# A Nanobody and a DUF4440 Domain: A Case Study in Recognition

The target is a DUF4440 domain-containing protein from Spirosomataceae, and the sequence used may be one domain of a longer protein. The binder is a nanobody, a single antibody domain of 121 residues. Everything reported here, structures and binding effects alike, was computed; nothing was measured, and whether any of these designs really binds is unknown.

Target sequence: MFSFNSKAQNADDLKQIIIKKYKRVRTTLKNGDPNYVLEMLANDAILFLPNGTEVVGKAALKPFYEKVALTGIDIESTPTAVELLSETTAFEVGIFTSTTKTSKKNSAKYINIWKKIDGDWKLYKAIDQAKL

Starting nanobody sequence: QVQLVESGGGLVQPGGSLRLSCAASGITYNILFMGWYRQAPGKQRELVARSDDDGDTNYADSVKGRFTISRDNDKSTVYLQMNSLKPEDTAVYYCNIEFLSGGMGALFDSWGQGTQVTVSS

Here is the predicted structure of the unmutated complex.
Amino acid sequence: MFSFNSKAQNADDLKQIIIKKYKRVRTTLKNGDPNYVLEMLANDAILFLPNGTEVVGKAALKPFYEKVALTGIDIESTPTAVELLSETTAFEVGIFTSTTKTSKKNSAKYINIWKKIDGDWKLYKAIDQAKL
Amino acid sequence: QVQLVESGGGLVQPGGSLRLSCAASGITYNILFMGWYRQAPGKQRELVARSDDDGDTNYADSVKGRFTISRDNDKSTVYLQMNSLKPEDTAVYYCNIEFLSGGMGALFDSWGQGTQVTVSS
């Protein structure tokens, strides 16, 4: 006898995993520690930047996460939808909010692609959309 | 794409004033810091003035009291008012923005092409 979760239930489960990851990223970056966010990246992750460039690979991305950790800025990502594309690939959209020391907030929409690698979900590709 | 357009450089006598401006176009993301750096021949690029989104400022010691940074967030433009200019202020001045990208908030920057400021009698 075997059972399968529905694709919608599996997407909801993944959304909760991603929310938990984002809570830990928020806490660690705010405390000046970039190590967890770097662990969450796939080794071959790509960020597509609003200045038209691409940053390829965890090693190339590392200084940029170290830089944001030094600011102590409060960064929160809130998934609005998660869709499984396969058992090991997922599409996520959400809202990224930064909060300054004087409580000024800025937000943008994002698109993330996740890959399941060695039993763990890693950020594979990320694209910012627009400032809200 | 984010593009930075600088203006206001030139030749000025010691004690003179210049106002630099830099407009960031193509902004689709959160700009956290805007600032000015400078590089004299044979020297490393150094911070001159930097302003965060809250309006807090940071100045190099060599320019405090003489230079004033300001920003117009509605126009995505940063200004540098340079008063009491000295020959040692001679450099290429670069506009810089620092912006947060998705992928959990990495901090990146973009640079302008630079504008020459020359202080000479």

Both chains are numbered sequentially from their first residue, so the nanobody numbers do not follow an antibody numbering scheme.

The site on the target combines helices, strands and loops, and it has three characters. One part is hydrophobic: Tyr22, Val25, Val37 and Met40 lie near Leu47, Leu49, Val55, Phe64 and Leu123. A second is a polar strand edge with Thr100, Thr102, Lys104 and Asn106. The third is a pair of smaller features, the positive charge of Lys67 and a loop surface at Pro50 and Asn51.

In the starting model, the nanobody's CDR3 covered the hydrophobic part. Its Met104 sat among Tyr22, Val25, Val37, Met40 and Leu123, and its Phe108 lay against Leu47, Leu49, Val55 and Phe64. Binder residues Glu98 and Asp109 formed salt bridges with Lys67. CDR1 and CDR2 faced the polar edge through Asn30, Asp53 and Asp54. Each round below altered the running best, which at first was this starting design.

## 1. D53E

The first replacement, D53E, lengthened an acidic side chain in CDR2. Predicted affinity was essentially unchanged, and the starting design remained the running best.

Asp53 had formed a salt bridge with the target's Lys104, a hydrogen bond to Asn106 and a backbone hydrogen bond to Lys104. Glu53 kept both hydrogen bonds and gained packing against Thr100, but the salt bridge was no longer modelled. That charge pairing probably contributed little to the prediction.

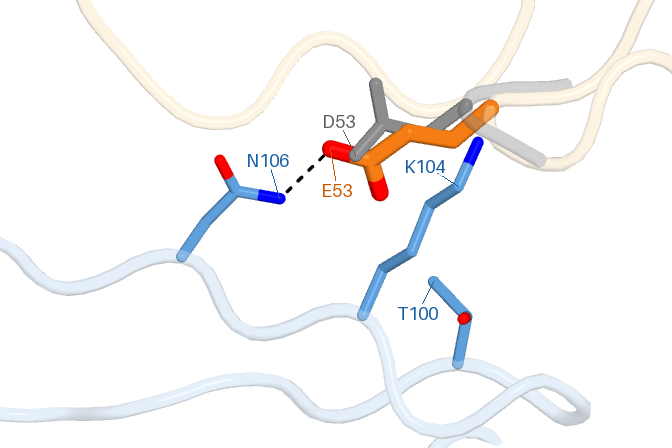
Close-up of D53E, with the old side chain in gray, the new one in orange and target residues Thr100, Lys104 and Asn106 in blue. Each close-up shows one of several predicted models, with close polar atoms joined by dashes; the text follows the consensus of the predictions, so the two can differ.

## 2. N30S

Round 2 tested N30S in CDR1. Predicted binding was weaker, so the running best did not change.

Asn30 had packed against the target's Asn106. Ser30 still did so and added a hydrogen bond to it. Nearby, however, the binder's Asp53 lost its packing and salt bridge with Lys104 and its hydrogen bond to Asn106. Serine is also the smaller residue, and its reduced contact surface may have mattered here.

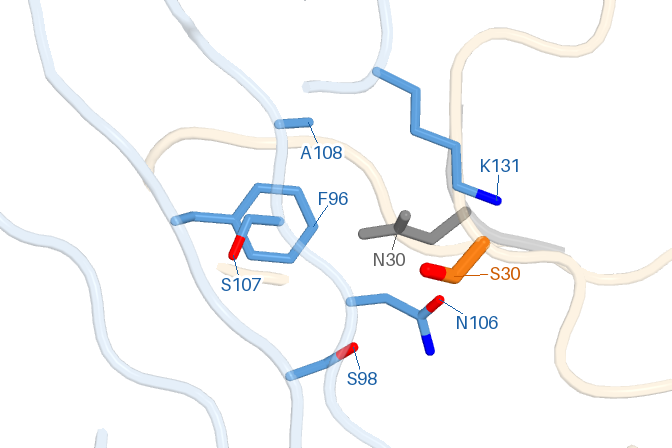
Close-up of N30S beside target residues Phe96, Ser98, Asn106, Ser107, Ala108 and Lys131.

## 3. D54N + L100I + D109L

This round combined one CDR2 replacement, D54N, with two in CDR3, L100I and D109L. Together they were predicted to weaken binding, and the starting design was kept.

Asp54 had made hydrogen bonds to Thr100 and Thr102 of the target; Asn54 only packed on Thr102. Leu100 had packed on Phe96, whereas Ile100 made just light contacts around it. Asp109 had paired with Lys67, which an uncharged leucine cannot do. Loss of that charge pairing is a plausible contributor, but the three effects cannot be separated.

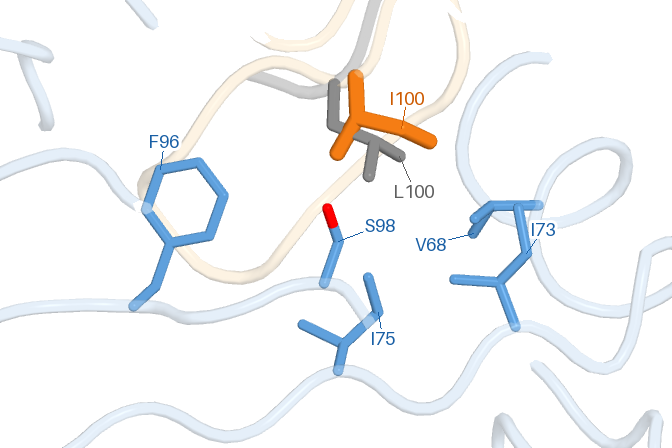
Close-up of L100I beside target residues Val68, Ile73, Ile75, Phe96 and Ser98.

## 4. F33P + L100I + F108Y

Round 4 joined F33P in CDR1 to L100I and F108Y in CDR3. Predicted affinity fell sharply, leaving the running best in place.

Before the change, Phe33 had only grazed the target's Thr71, Leu100 had packed on Phe96, and Phe108 had filled the space beside Leu47, Leu49, Val55 and Phe64. The altered design gave no placement reliable enough to interpret, so there are no new contacts to compare. Proline restricts the backbone, which may have disturbed CDR1, but the trio does not show which member did the harm.

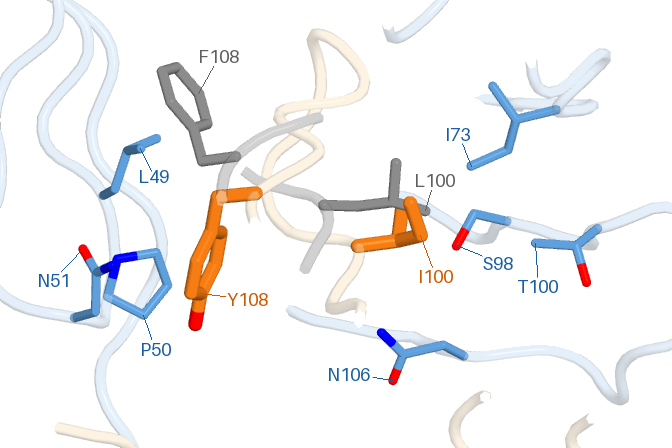
Close-up of F108Y and L100I beside target residues Leu49, Pro50, Asn51, Ile73, Ser98, Thr100 and Asn106.

## 5. F108Y

Here F108Y was made alone. It was predicted to weaken binding, though less severely than the preceding trio, and the starting design stayed in front.

Phe108 had touched Leu47, Leu49, Val55 and Phe64 of the target. Tyr108 kept only Leu49 and Phe64. Elsewhere, the side chain of the binder's Asp54 lost a hydrogen bond to the backbone of Thr102. The likely difficulty is the added hydroxyl, a polar group placed among hydrophobic side chains.

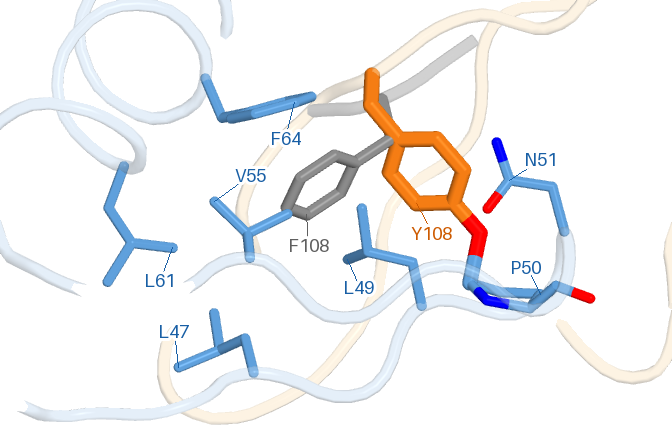
Close-up of F108Y beside target residues Leu47, Leu49, Pro50, Asn51, Val55, Leu61 and Phe64.

## 6. F33Y

F33Y added a hydroxyl in CDR1. The prediction barely moved, and the running best was retained.

Both Phe33 and Tyr33 made only slight contact with the target's Thr71. Two hydrogen bonds in CDR2 disappeared from the model, one from the backbone of Asp53 to Lys104 and one from the side chain of Asp54 to the backbone of Thr102. With so little contact at position 33 itself, a modest change there probably had little to act on.

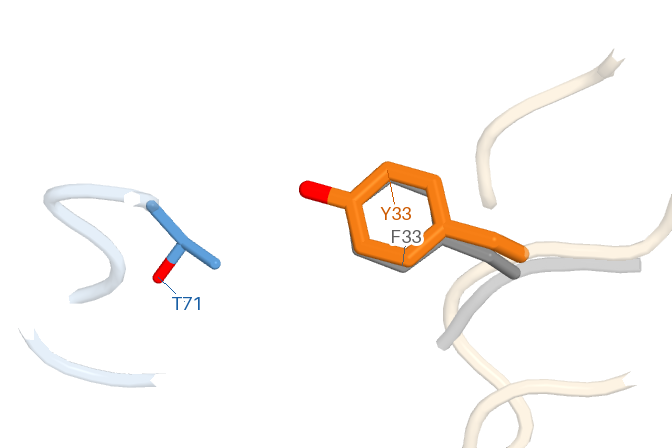
Close-up of F33Y beside target residue Thr71.

## 7. S110D

Round 7 replaced a small polar residue near the end of CDR3 with an acidic one, S110D. Predicted binding was stronger, and the S110D design became the running best.

Ser110 had merely brushed the target's Asn51. Asp110 packed against that residue and formed a hydrogen bond to it. Asn30 of the binder also gained a hydrogen bond to Ser98, while Asp54 lost its bond to the backbone of Thr102. The larger, more strongly polar aspartate probably suited the amide side chain of Asn51 better than serine did.

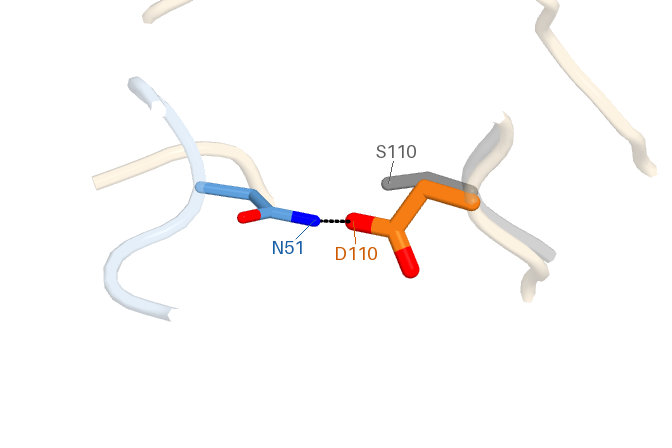
Close-up of S110D beside target residue Asn51.

## 8. F108V

With Asp110 in place, F108V shortened the hydrophobic side chain at position 108. Predicted affinity fell, and the S110D design was carried forward.

Phe108 had reached Leu47, Leu49, Val55, Leu61 and Phe64. Val108 packed only on Leu49 and Phe64, and the neighboring Ala106 of the binder lost its contact with Phe64. Valine keeps the hydrophobic character but is much smaller, so it probably left part of this region less well filled.

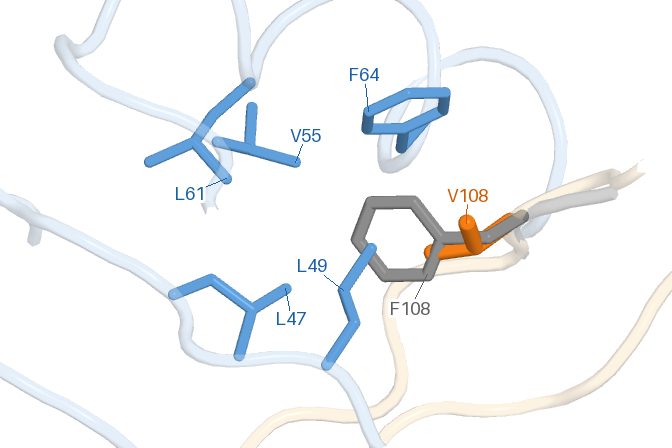
Close-up of F108V beside target residues Leu47, Leu49, Val55, Leu61 and Phe64.

## 9. D53Q + D54L + L107I

Two CDR2 replacements, D53Q and D54L, were joined to L107I in CDR3. The set was predicted to weaken binding greatly, and the running best stood.

Asp53 had packed on Lys104 and bonded to Lys104 and Asn106; Gln53 made only faint contacts there. Leu54 packed on Thr102 but lost the hydrogen bonds that Asp54 had made to Thr100 and Thr102. Ile107 still lay against Lys67 and Val68, yet the backbone-to-backbone hydrogen bond with Phe64 was gone. Leucine's inability to form side-chain hydrogen bonds at the polar edge may explain part of the fall, but the shares remain unknown.

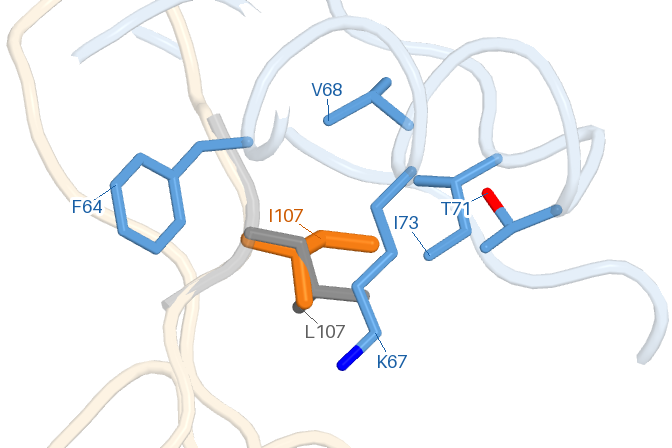
Close-up of L107I beside target residues Phe64, Lys67, Val68, Thr71 and Ile73.

## 10. Y29L + G105I + F108I

Round 10 brought together Y29L in CDR1 with G105I and F108I in CDR3. Predicted binding was far weaker, so S110D remained the design to improve on.

Tyr29 had packed on Pro50 and Asp128 of the target, while Leu29 moved to Ala130 and Lys131. Ile105 gained packing on Val25 and Ile75, but the binder's Met104 lost Tyr22, Val25 and Val37. Ile108 kept only Leu49 and Phe64 from Phe108's wider set. New contacts from Ser101 and Gly103 did not offset the predicted loss. The bulk of Ile105 may have displaced Met104, although the combination leaves this unproven.

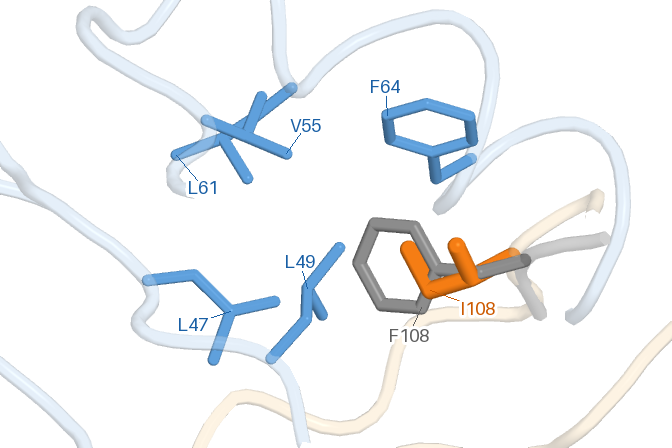
Close-up of F108I beside target residues Leu47, Leu49, Val55, Leu61 and Phe64.

## 11. G103S

G103S placed a small polar side chain in CDR3. Predicted affinity stayed about level, and the running best was not replaced.

Gly103 had lightly touched Asn112 and Ala126. Ser103 packed on the target's Tyr22 and Tyr110, formed hydrogen bonds to Tyr22 and Asn112, and made a backbone hydrogen bond to Ser77. The binder's Phe33 also gained packing on Thr71. The cost of taking a hydroxyl out of water may have cancelled the apparent gains.

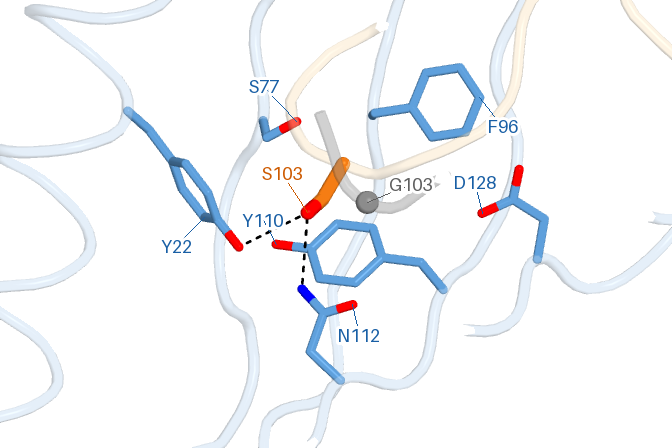
Close-up of G103S beside target residues Tyr22, Ser77, Phe96, Tyr110, Asn112 and Asp128.

## 12. F99Y

The next replacement, also in CDR3, was F99Y. It was predicted to weaken binding, and the S110D design was kept.

Phe99 and Tyr99 both packed on the target's Pro50, and Gln1 of the binder gained a hydrogen bond to the backbone of Asn51. These contacts do not explain the decline. They show only that the new hydroxyl found no recorded partner on the target.

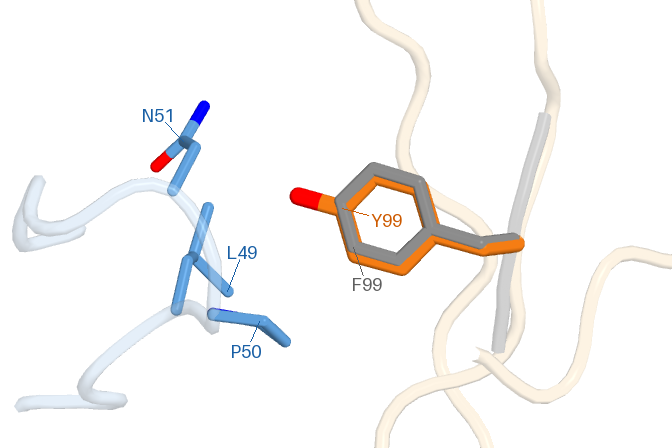
Close-up of F99Y beside target residues Leu49, Pro50 and Asn51.

## 13. D53T + M104L + D110T

This round changed CDR2 with D53T and CDR3 with M104L and D110T. Predicted affinity fell, and the running best was unchanged.

Thr53 made only light contact with Thr100 and Lys104, without Asp53's hydrogen bonds. Leu104 remained among Tyr22, Val37, Met40 and Leu123 and gained Tyr65, but lost Val25. Thr110 gave up the packing and hydrogen bond that Asp110 had made with Asn51. Losing that polar contact is one reasonable explanation, but no single replacement can be blamed.

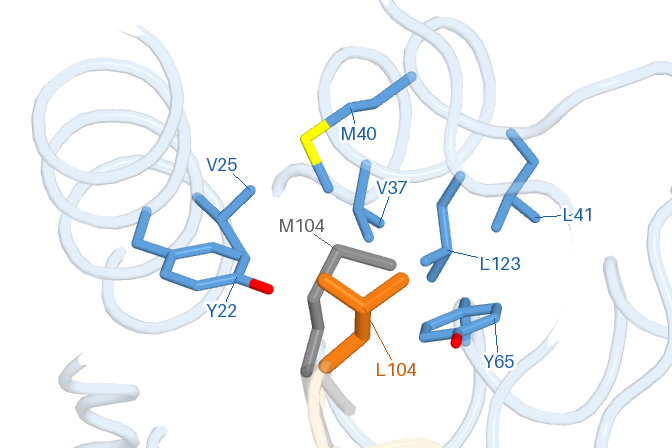
Close-up of M104L beside target residues Tyr22, Val25, Val37, Met40, Leu41, Tyr65 and Leu123.

## 14. A106S

A106S added a hydroxyl to a small CDR3 side chain. Predicted binding was weaker, and Ala106 was retained.

Ala106 had packed on the target's Phe64 and Tyr65. Ser106 kept that packing, and its side chain formed hydrogen bonds to the backbone of both residues. In exchange, the adjacent Leu107 lost its backbone-to-backbone hydrogen bond with Phe64. The new polar group probably did not repay the cost of being buried there.

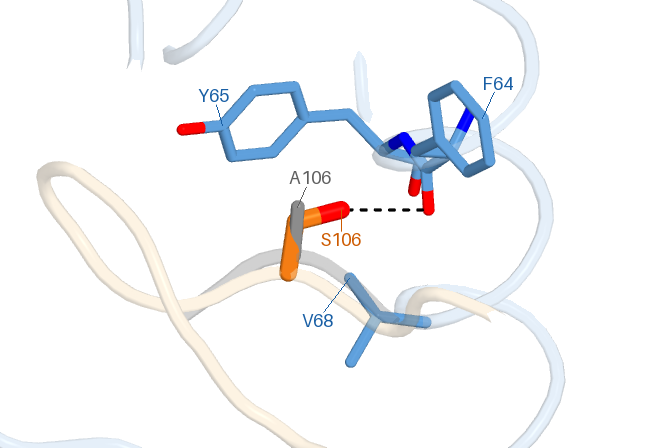
Close-up of A106S beside target residues Phe64, Tyr65 and Val68.

## 15. A106Y

The same position then received a large aromatic residue, A106Y. Predicted affinity dropped by a wide margin, and the running best held.

Ala106 had fitted against Phe64 and Tyr65. With Tyr106, the model offered no trustworthy placement, so the new contacts cannot be read. Tyrosine is far bulkier than alanine, and a lack of room is the likely reason.

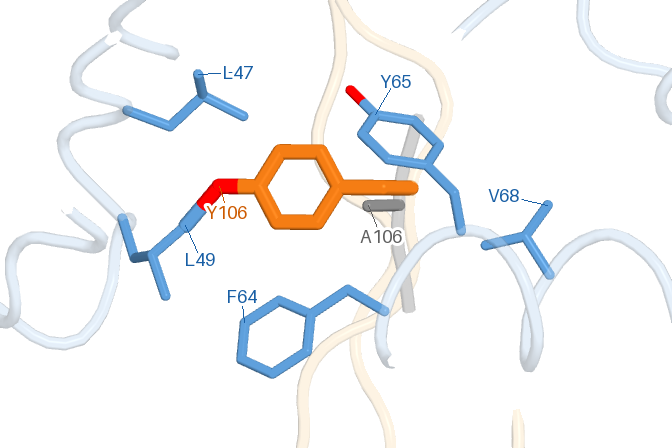
Close-up of A106Y beside target residues Leu47, Leu49, Phe64, Tyr65 and Val68.

## 16. N30M + D53A + G103S

Round 16 combined N30M in CDR1, D53A in CDR2 and G103S in CDR3. The trio was predicted to strengthen binding, and it became the running best with Asp110 still present.

Met30 packed on the target's Ser98, Thr100, Lys105 and Asn106, a broader reach than Asn30 had, though Asn30's hydrogen bond to Ser98 was lost. Ala53 kept only the backbone hydrogen bond to Lys104. Ser103 now packed on Leu47 and bonded to Tyr65 through both backbone and side chain. Binder residue Thr28 gained contacts with Gln129, whereas Asp109 lost its salt bridge with Lys67 and Asp110 its hydrogen bond to Asn51. Methionine's longer hydrophobic side chain may have helped, but the credit belongs to the trio.

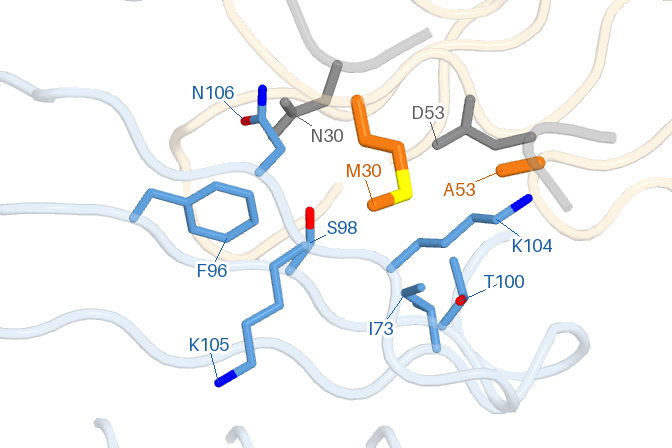
Close-up of N30M and D53A beside target residues Ile73, Phe96, Ser98, Thr100, Lys104, Lys105 and Asn106.

## 17. F108V

F108V was tried again, this time on the new running best. Predicted affinity was nearly the same, so Phe108 was kept.

Phe108 had packed on Leu47, Leu49, Val55 and Phe64, while Val108 retained only Leu49. Ala106 again lost its contact with Phe64. The same replacement had been predicted to weaken binding in the earlier design. The contacts do not explain why this version tolerated it better.

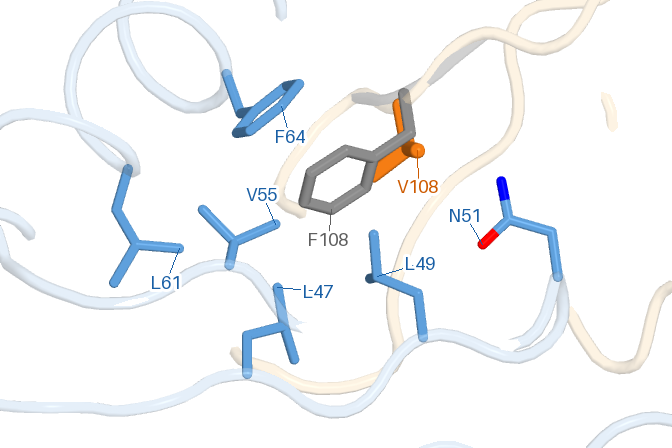
Close-up of F108V beside target residues Leu47, Leu49, Asn51, Val55, Leu61 and Phe64.

## 18. S103A

S103A removed the hydroxyl introduced at position 103. Predicted binding was stronger, and the alanine version became the running best.

Ala103 kept Ser103's packing on the target's Leu47 and its backbone hydrogen bond to Tyr65, losing only the side-chain bond to Tyr65. Gly26 of the binder gained a backbone-to-backbone hydrogen bond with Lys131, and Thr28 lost its packing on Gln129. A small nonpolar side chain probably suits the space beside Leu47 better than one carrying a hydroxyl.

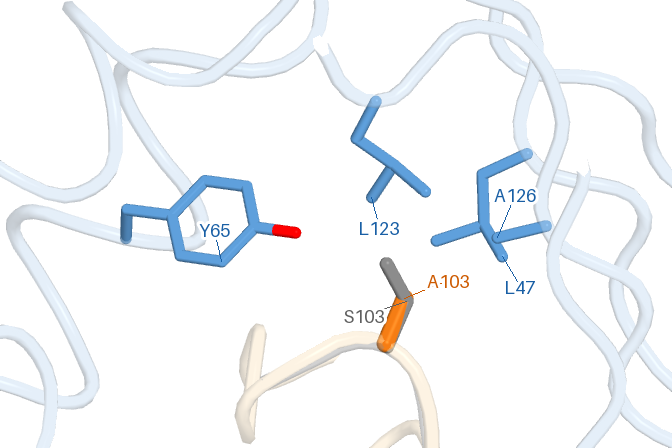
Close-up of S103A beside target residues Leu47, Tyr65, Leu123 and Ala126.

## The overall best design

The best design overall was the one from round 18. It differed from the start by N30M + D53A + G103A + S110D, and its predicted binding was far stronger than that of the starting design.

Final nanobody sequence: QVQLVESGGGLVQPGGSLRLSCAASGITYMILFMGWYRQAPGKQRELVARSDADGDTNYADSVKGRFTISRDNDKSTVYLQMNSLKPEDTAVYYCNIEFLSGAMGALFDDWGQGTQVTVSS

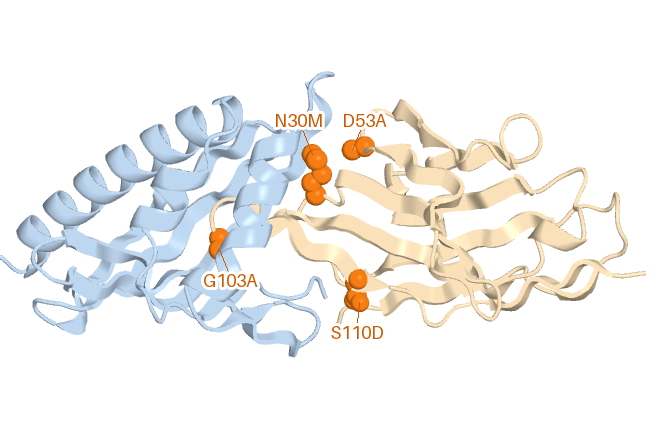
The whole final complex, with the target in pale blue, the binder in pale orange and the side chains that differ from the start as orange spheres.

## What this target wants from a binder

The predictions favor a CDR3 that presents hydrophobic side chains of carefully matched size. Position 108 is best served by phenylalanine, beside the target's Leu47, Leu49, Val55 and Phe64. Tyrosine was predicted to be worse, valine worse in one design and neutral in another, and isoleucine appeared only in a losing combination. Position 106 calls for something small and nonpolar against Phe64 and Tyr65, since both serine and tyrosine were predicted to weaken binding. Met104 fills the region around Tyr22, Val25, Val37, Met40 and Leu123, but its one replacement, leucine, was never tested alone.

At position 103, alanine was favored over serine, and serine alone was about equal to glycine. Alanine and glycine were not compared directly. Phe99, against Pro50, was preferred to tyrosine.

The polar edge asks for a different approach. Asp54 formed hydrogen bonds with Thr100 and Thr102, and both combinations that replaced it were predicted to bind less well. Position 53 looks more permissive: glutamate was neutral, and alanine belonged to an improving trio. At position 30, serine was unfavorable, while methionine, in that same trio, spread across Ser98, Thr100, Lys105 and Asn106.

Charge is useful in selected places. Glu98 kept its salt bridge with Lys67 in the final model, even though Asp109's was lost. Aspartate at position 110 was favored over serine when it was introduced, but its contact with Asn51 was absent from the final model, so the reason for its benefit is less certain there.

What the predictions advise against is extra bulk at position 106, added hydroxyls at positions 99, 106 and 108, and the loss of Asp54's hydrogen bonding, this last with the doubt that comes from combined replacements.